Researcher: The target is a universal stress protein from Alteromonadaceae, possibly just one domain.

Target sequence: MSGYNRVLVAIDVFSNEHEAVVDKALAVAGSPTKINLIYVAYPQTNFEPYGLFLERDFSEEVREQAQKKLQGIADGHGIPRTHVQVAIGSAAEEIHEVAKKLGADLIVLGTHGQSGVQLLLGSTASSVLHGIECDLLAVKV

Starting minibinder: GRSASLWIEIDPDDPDTLIIIVRGPDDEDVELFAAFLEAWLNADDPENRPRLARLQRLFEERRESH

Backbone model:
Amino acid sequence: MSGYNRVLVAIDVFSNEHEAVVDKALAVAGSPTKINLIYVAYPQTNFEPYGLFLERDFSEEVREQAQKKLQGIADGHGIPRTHVQVAIGSAAEEIHEVAKKLGADLIVLGTHGQSGVQLLLGSTASSVLHGIECDLLAVKV
Amino acid sequence: GRSASLWIEIDPDDPDTLIIIVRGPDDEDVELFAAFLEAWLNADDPENRPRLARLQRLFEERRESH
């Protein structure tokens, strides 16, 4: 469980449970400079029956809130500001794509939220597990 | 390869951490992983303790048989 050089941590910034996930990732990595944080937000522009009353794109607002929270978490742990990102879309697809781009050798997941370890169950589990080439760490919170 | 295609271990120092090593798993590996993960997430249910022990032994057996 040692020797990881580039760790991607998927967290839900709007949950109080992210601290345990980040703390575990830091303990395993041994240095905050190895940590990269990601939050994946759902698209907020889904169909609404009454869309005639409001123009709504909650994705931009959620991204701004998530970005601020992720920056705060990174700052509090000494994680470089350039190691923070917010994605919008399918959590499984976005996490896999970012891990690939980073050359991550570890992905750390919590057990709750849309970016949690439950992504490794159900219809997406096979594509995620067959598609990644790095280790995973699941933190029960 | 000679090592297991998918290895799963509960961290001996932290039962709330699951270590998953992925090295090109086949479909049987993915099925065993899903069963283990479900049992681990519901470990408060006493019926899942024997399931976890059995599933851990199956992963050990697959690792040894590379």

What is the site like?

Modeller: It includes a target strand, D135 to K140, with nearby helices and loops. Every structure and binding verdict here is computed, not measured. Each step edits the template, the best binder so far. Edited positions are the binder's, and the partners they touch are the target's.

Researcher: We start with L to T at position 18, L to Y at 37 and L to I at 41. L18 pairs backbones with A138; on the helix, L37 touches V117, L120 and L121, and L41 touches T111 and V117. Gain or loss?

Modeller: A predicted loss. Y37 gives up V117, while T18 and I41 only graze the target, suggesting that both strand and helix loosen.

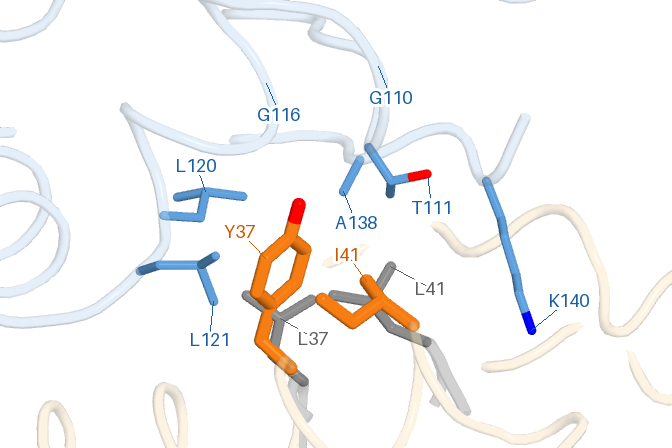
L to Y at 37 and L to I at 41 near target T111, L120 and L121, with old side chains gray, new ones orange and target residues blue. Here and below, any dashes link polar atoms that lie close in one sampled model; only those that persist from model to model count as bonds in the text.

Researcher: Next, D to N at position 14, a loop residue salt-bridged to K24, and L to F at 41. Is the target held more firmly?

Modeller: Far less firmly, the prediction says, with no reliable pose. Asparagine lacks the charge, and phenylalanine may crowd T111.

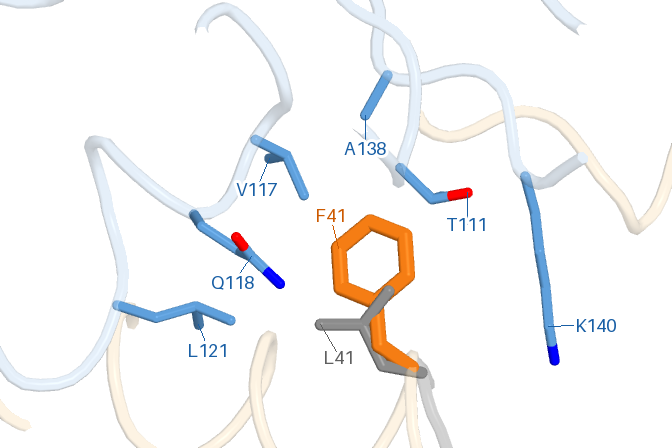
L to F at 41 near target T111 and V117.

Researcher: Take T to S at position 17, L to Y at 18 and D to N at 27. T17 touches K24 and L137, L18 pairs with A138, and D27 hydrogen-bonds to H130. True or false: binding stays about equal?

Modeller: False; predicted binding is much worse. The placement is too uncertain to show why.

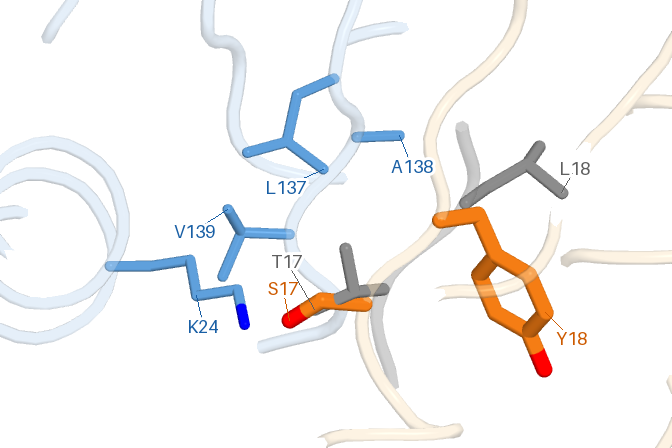
L to Y at 18 and T to S at 17 near target K24, L137 and A138.

Researcher: Assess whether D to E at position 11, V to F at 22 and F to D at 33 damage binding. D11 salt-bridges K24, V22 touches I132, and F33 lies against L120 and L129.

Modeller: They do; predicted binding suffers, and the pose is uncertain. Putting a charge against leucines is one plausible cost.

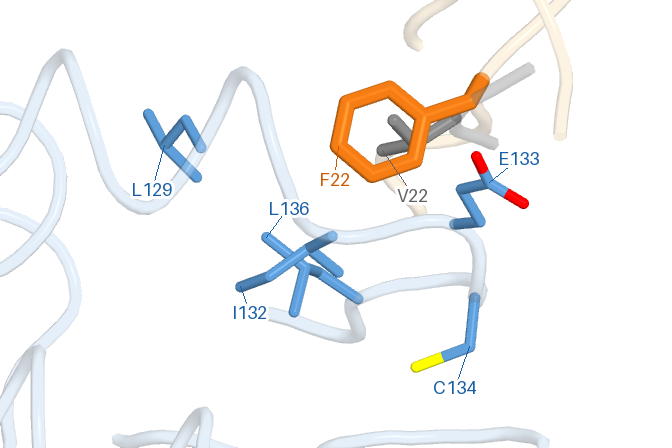
V to F at 22 near target L129 and I132.

Researcher: Do L to R at position 18, R to F at 23 and A to S at 34 make a better binder? L18 pairs with A138, R23 salt-bridges D135, and A34 grazes L121.

Modeller: No, a far worse one is predicted, with no trustworthy pose to single out a cause.

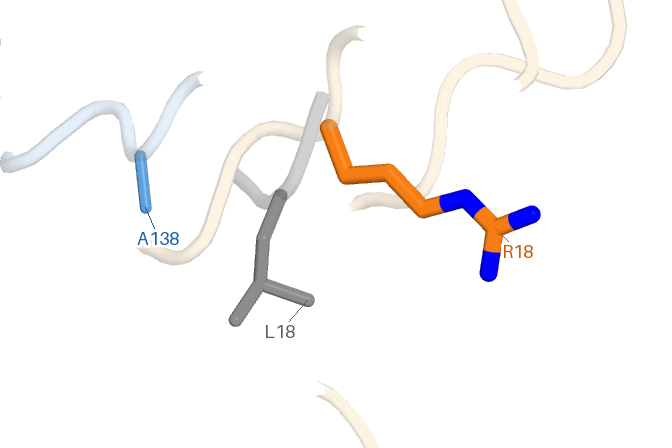
L to R at 18 near target A138, overlaid on the earlier pose.

Researcher: Now D to L at position 16, V to M at 22 and A to W at 43. D16 pairs backbones with K140, V22 touches I132, and A43 brushes K140. Gain or loss?

Modeller: Seemingly a wash in the prediction, so the template stays. M22 shifts to L129 and W43 adds little. L16 keeps the backbone bond, which presumably needs no particular side chain.

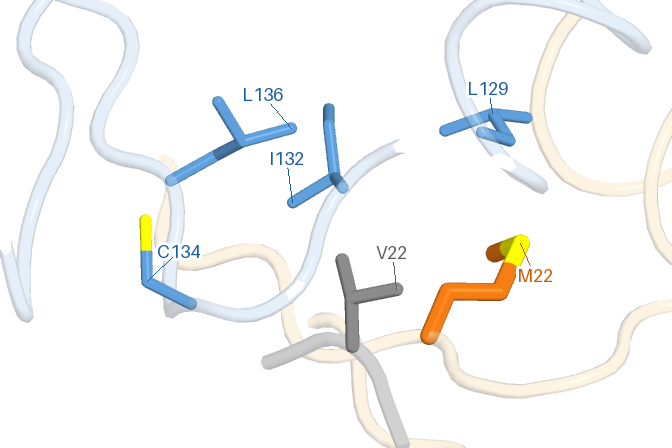
V to M at 22 near target L129 and I132.

Researcher: What about I to L at position 19, which touches M1, and V to I at 30, which touches S126 and L129? Is the grip firmer?

Modeller: Yes, it is predicted to be, and both edits enter the template. L19 meets L137, I30 meets L129 and H130, and binder L6 reaches L129. Better hydrophobic packing may outweigh D11's lost salt bridge.

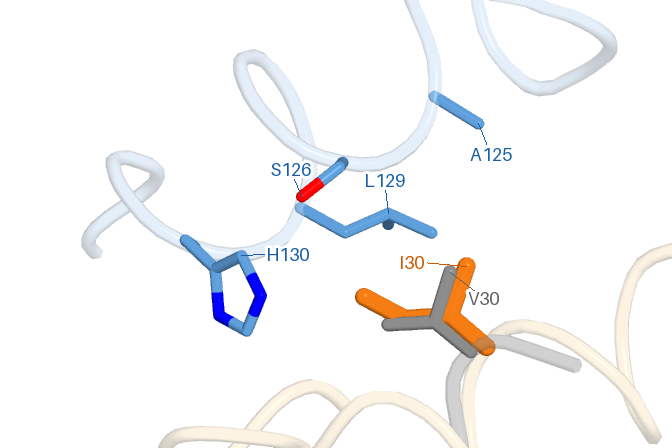
V to I at 30 near target S126, L129 and H130.

Researcher: Take L to V at position 18, V to A at 22 and L to E at 37. These contact A138, I132 and the L120–L121 pair, respectively. My claim is equal binding. True or false?

Modeller: False; predicted binding improves, and all three carry forward. V18 keeps the pairing, and A22's backbone bonds to D135. E37 hydrogen-bonds to T111, S126 and the backbone of A125 and S126. Glutamate seems to reach polar groups that leucine cannot bond with, though its contribution isn't isolated.

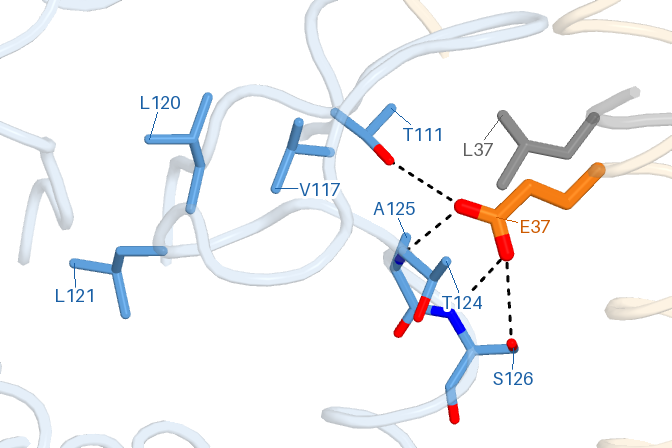
L to E at 37 near target T111, A125 and S126.

Researcher: Do I to L at position 20, E to S at 37 and L to T at 41 do damage? I20 pairs with L136, E37 holds those polar partners, and L41 now touches T111, H112, G113 and K140.

Modeller: They do; predicted binding suffers heavily, and no dependable pose emerges. Serine and threonine may fall short of those partners.

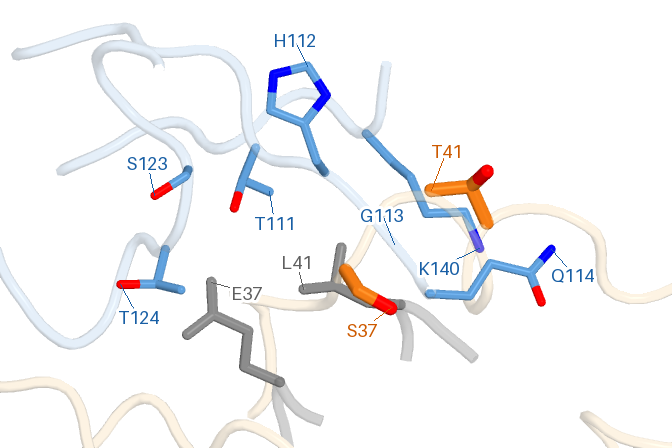
L to T at 41 and E to S at 37 near target T111, H112 and S123, overlaid on the earlier pose.

Researcher: Do D to L at position 11, D to A at 14 and R to K at 23 improve the binder? Of these, only D14 now has a steady contact, with K24.

Modeller: No, it is predicted to be far worse. L11 and A14 merely skim the target, and K23 finds no partner. Losing the salt bridge probably matters.

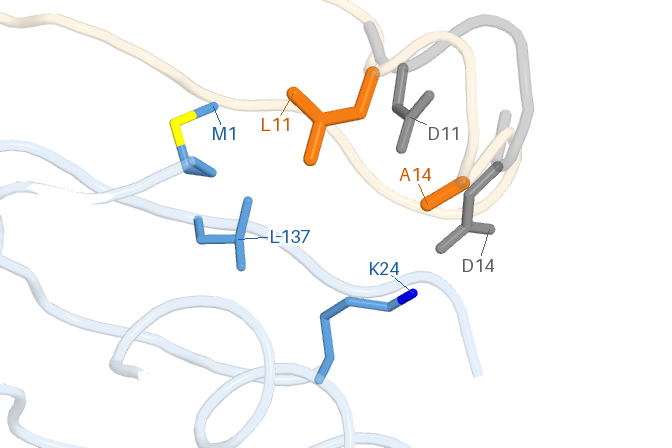
D to A at 14 and D to L at 11 near target M1, K24 and L137.

Researcher: Consider E to D at position 37, L to I at 41 and A to I at 43. E37 bonds around S126, L41 sits by T111, and A43 brushes K140. Gain or loss?

Modeller: A large predicted loss, without a credible pose. Aspartate keeps the charge but is shorter, so reach may count.

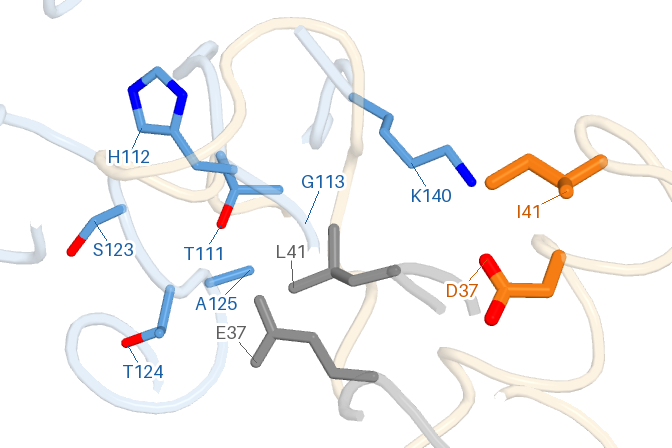
E to D at 37 and L to I at 41 near target T111, S123 and A125, overlaid on the earlier pose.

Researcher: Next, I to L at position 30, L to F at 41 and N to D at 42. I30 touches L129 and H130, L41 sits by T111, and N42 skims G113 and Q114. Firmer?

Modeller: Far weaker, as modelled, and the placement is unresolved. Again a change at 41 accompanies a loss, hinting that leucine's shape matters.

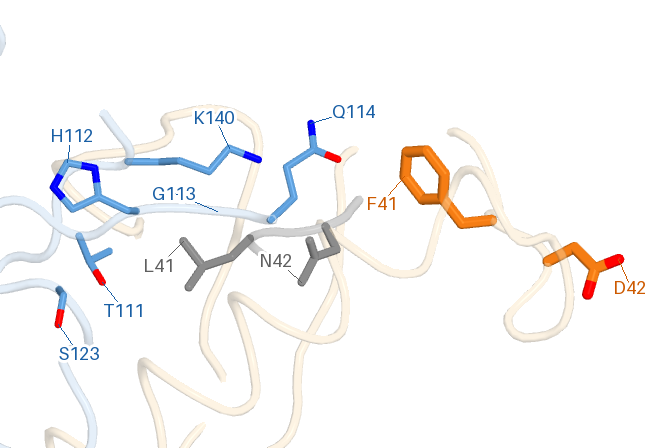
L to F at 41 and N to D at 42 near target T111, G113 and Q114, overlaid on the earlier pose.

Researcher: Take T to I at position 17, I to V at 20 and F to W at 33. T17 touches K24 and L137, I20 pairs with L136, and F33 covers A125, S126 and L129. Equal binding, true or false?

Modeller: False; the prediction is better, and this becomes the template. I17 adds M1, V20 keeps L136, and W33 spans A125, L129 and A138. L19 also gains M1 and Y4, while E37 now bonds to S123. Broader hydrophobic burial is the likely benefit.

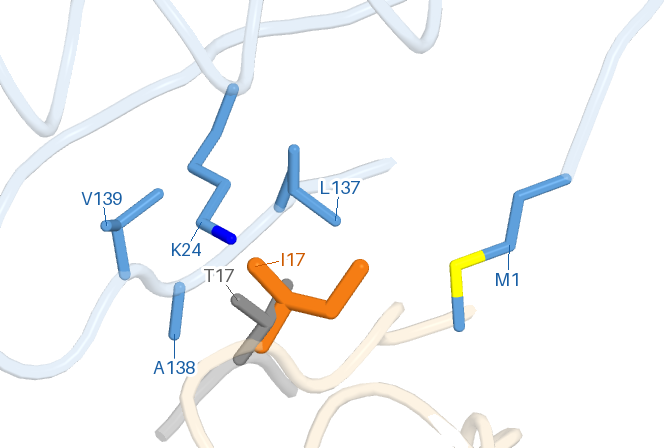
T to I at 17 near target M1, K24 and L137.

Researcher: Is there harm in I to L at position 10 and A to E at 34? The old residues graze M1 and S126, respectively.

Modeller: No; predicted binding is stable, and the template stays. L10 changes little. E34 bonds to S126, but lost bonds from A22 and E37 may offset that.

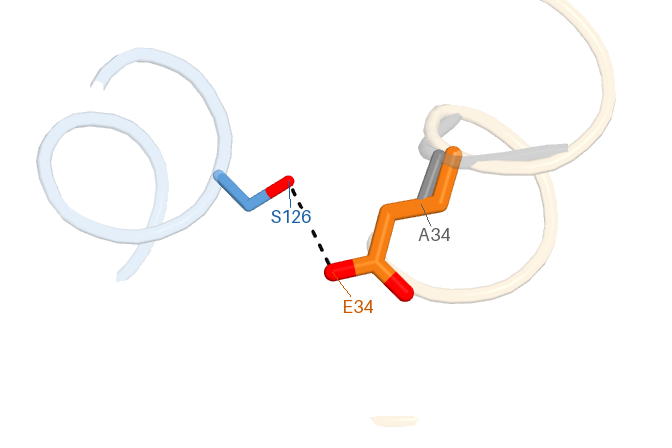
A to E at 34 beside target S126.

Researcher: Does A to E at position 34 make a better binder alongside E to A at 38, which has no lasting contact?

Modeller: It is predicted to be no different, so neither is kept. The S126 bond returns, apparently adding little.

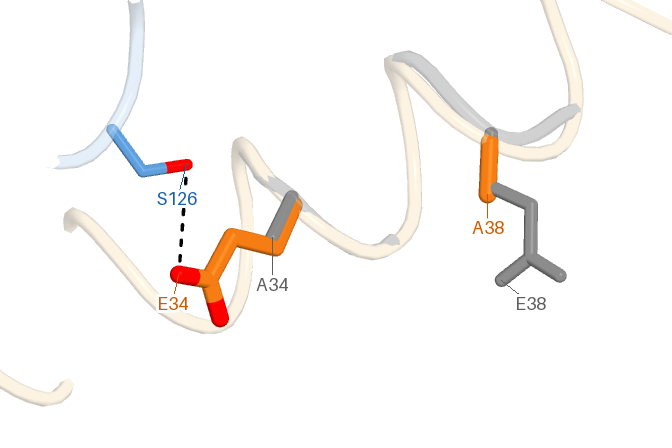
A to E at 34 and E to A at 38, with target S126.

Researcher: Now A to S at position 4 and S to A at 65, loop residues without steady contacts. Gain or loss?

Modeller: Neither, by the prediction. Both stay off the target, which probably explains the tie, although A22 loses its bond to D135.

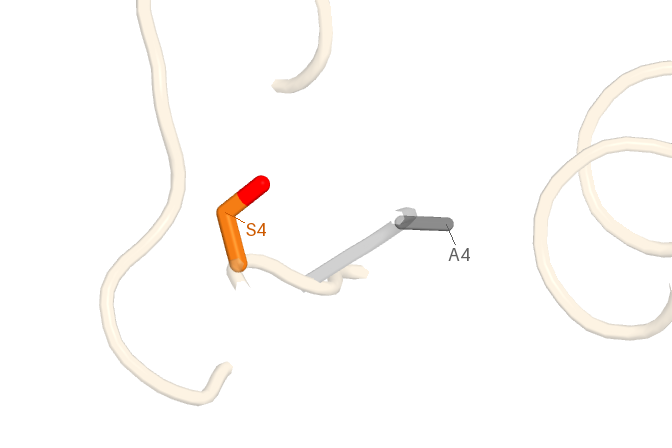
A to S at 4, with the old binder overlaid on the new pose and no target residue nearby.

Researcher: And N to G at position 48 with A to Y at 53, both in the second helix and off the interface? A firmer hold?

Modeller: No, a weaker one is predicted. Neither gains a contact, while L19 loses Y4 and A22 loses D135. The cause is unclear; glycine may destabilize the helix.

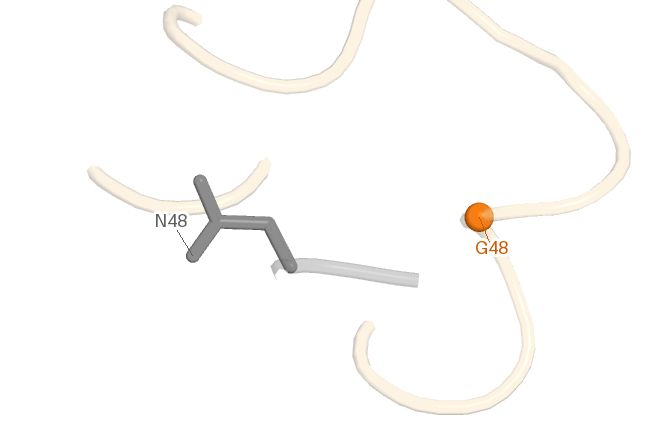
N to G at 48, with the old binder overlaid on the new pose and no target residue nearby.

Researcher: Take I to Y at position 21, P to E at 25 and E to Q at 37, which contact D135, I132 and S123, respectively. Equal binding, true or false?

Modeller: False; predicted binding is far worse. E25 bonds to H130 and G131, but Y21 makes only glancing contact, Q37 trades its hydrogen bond for packing against L121, and D14 loses K24. Glutamate's charge may matter as well as its length.

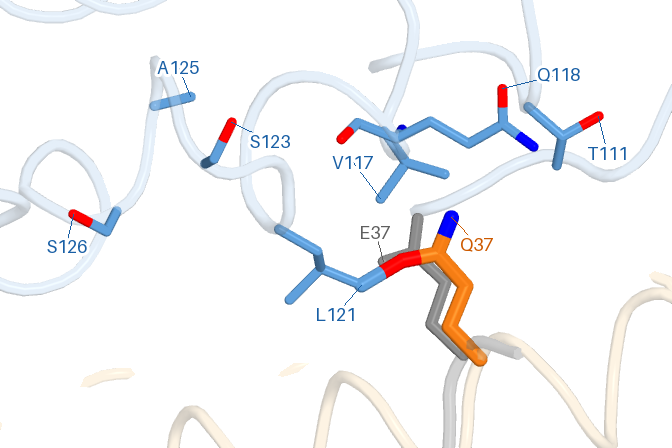
E to Q at 37 near target L121, S123 and S126.

Researcher: Assess whether D to N at position 11, L to A at 19 and L to I at 41 do damage. D11 brushes M1; L19 touches M1, Y4 and L137; L41 touches T111, H112 and K140.

Modeller: They do, severely, in the prediction. N11 has no steady partner, I41 loses K140, and A19 hardly reaches the target, probably leaving a hydrophobic patch uncovered.

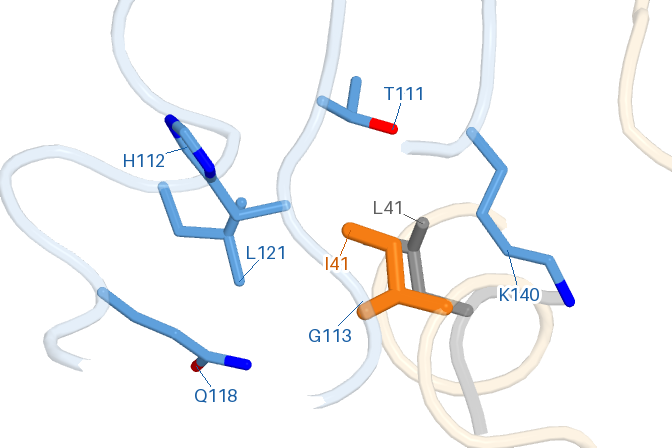
L to I at 41 near target T111, H112 and K140.

Researcher: Which design is best overall?

Modeller: The template from step 13, predicted to bind far better than the start, with a confidently modelled interface.

Final sequence: GRSASLWIEIDPDDPDIVLVIARGPDDEDIELWAAFEEAWLNADDPENRPRLARLQRLFEERRESH

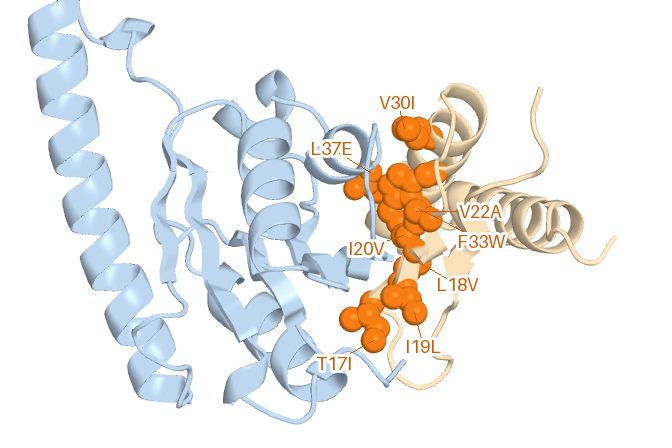
The final complex, target pale blue and binder pale orange, with changed side chains as orange spheres.

Researcher: What does this target want from a binder?

Modeller: The predictions favor a strand whose backbone bonds to target D135 through K140 from binder positions 16, 18, 20 and 22. Valines suit 18 and 20, alanine suits 22, and hydrophobic I17 and L19 cover target M1 and L137. On the helix, they favor I30 and W33 against target L129, glutamate at 37 near S123, and leucine at 41 by T111. Binder W40, never edited, contacts A138 through K140, and D14 supplies the charge facing K24.

They disfavor shortening or neutralizing E37, replacing L41, removing D14's charge, shrinking L19, and putting long or bulky side chains at 18. These edits all came in groups, so each individual preference remains an inference.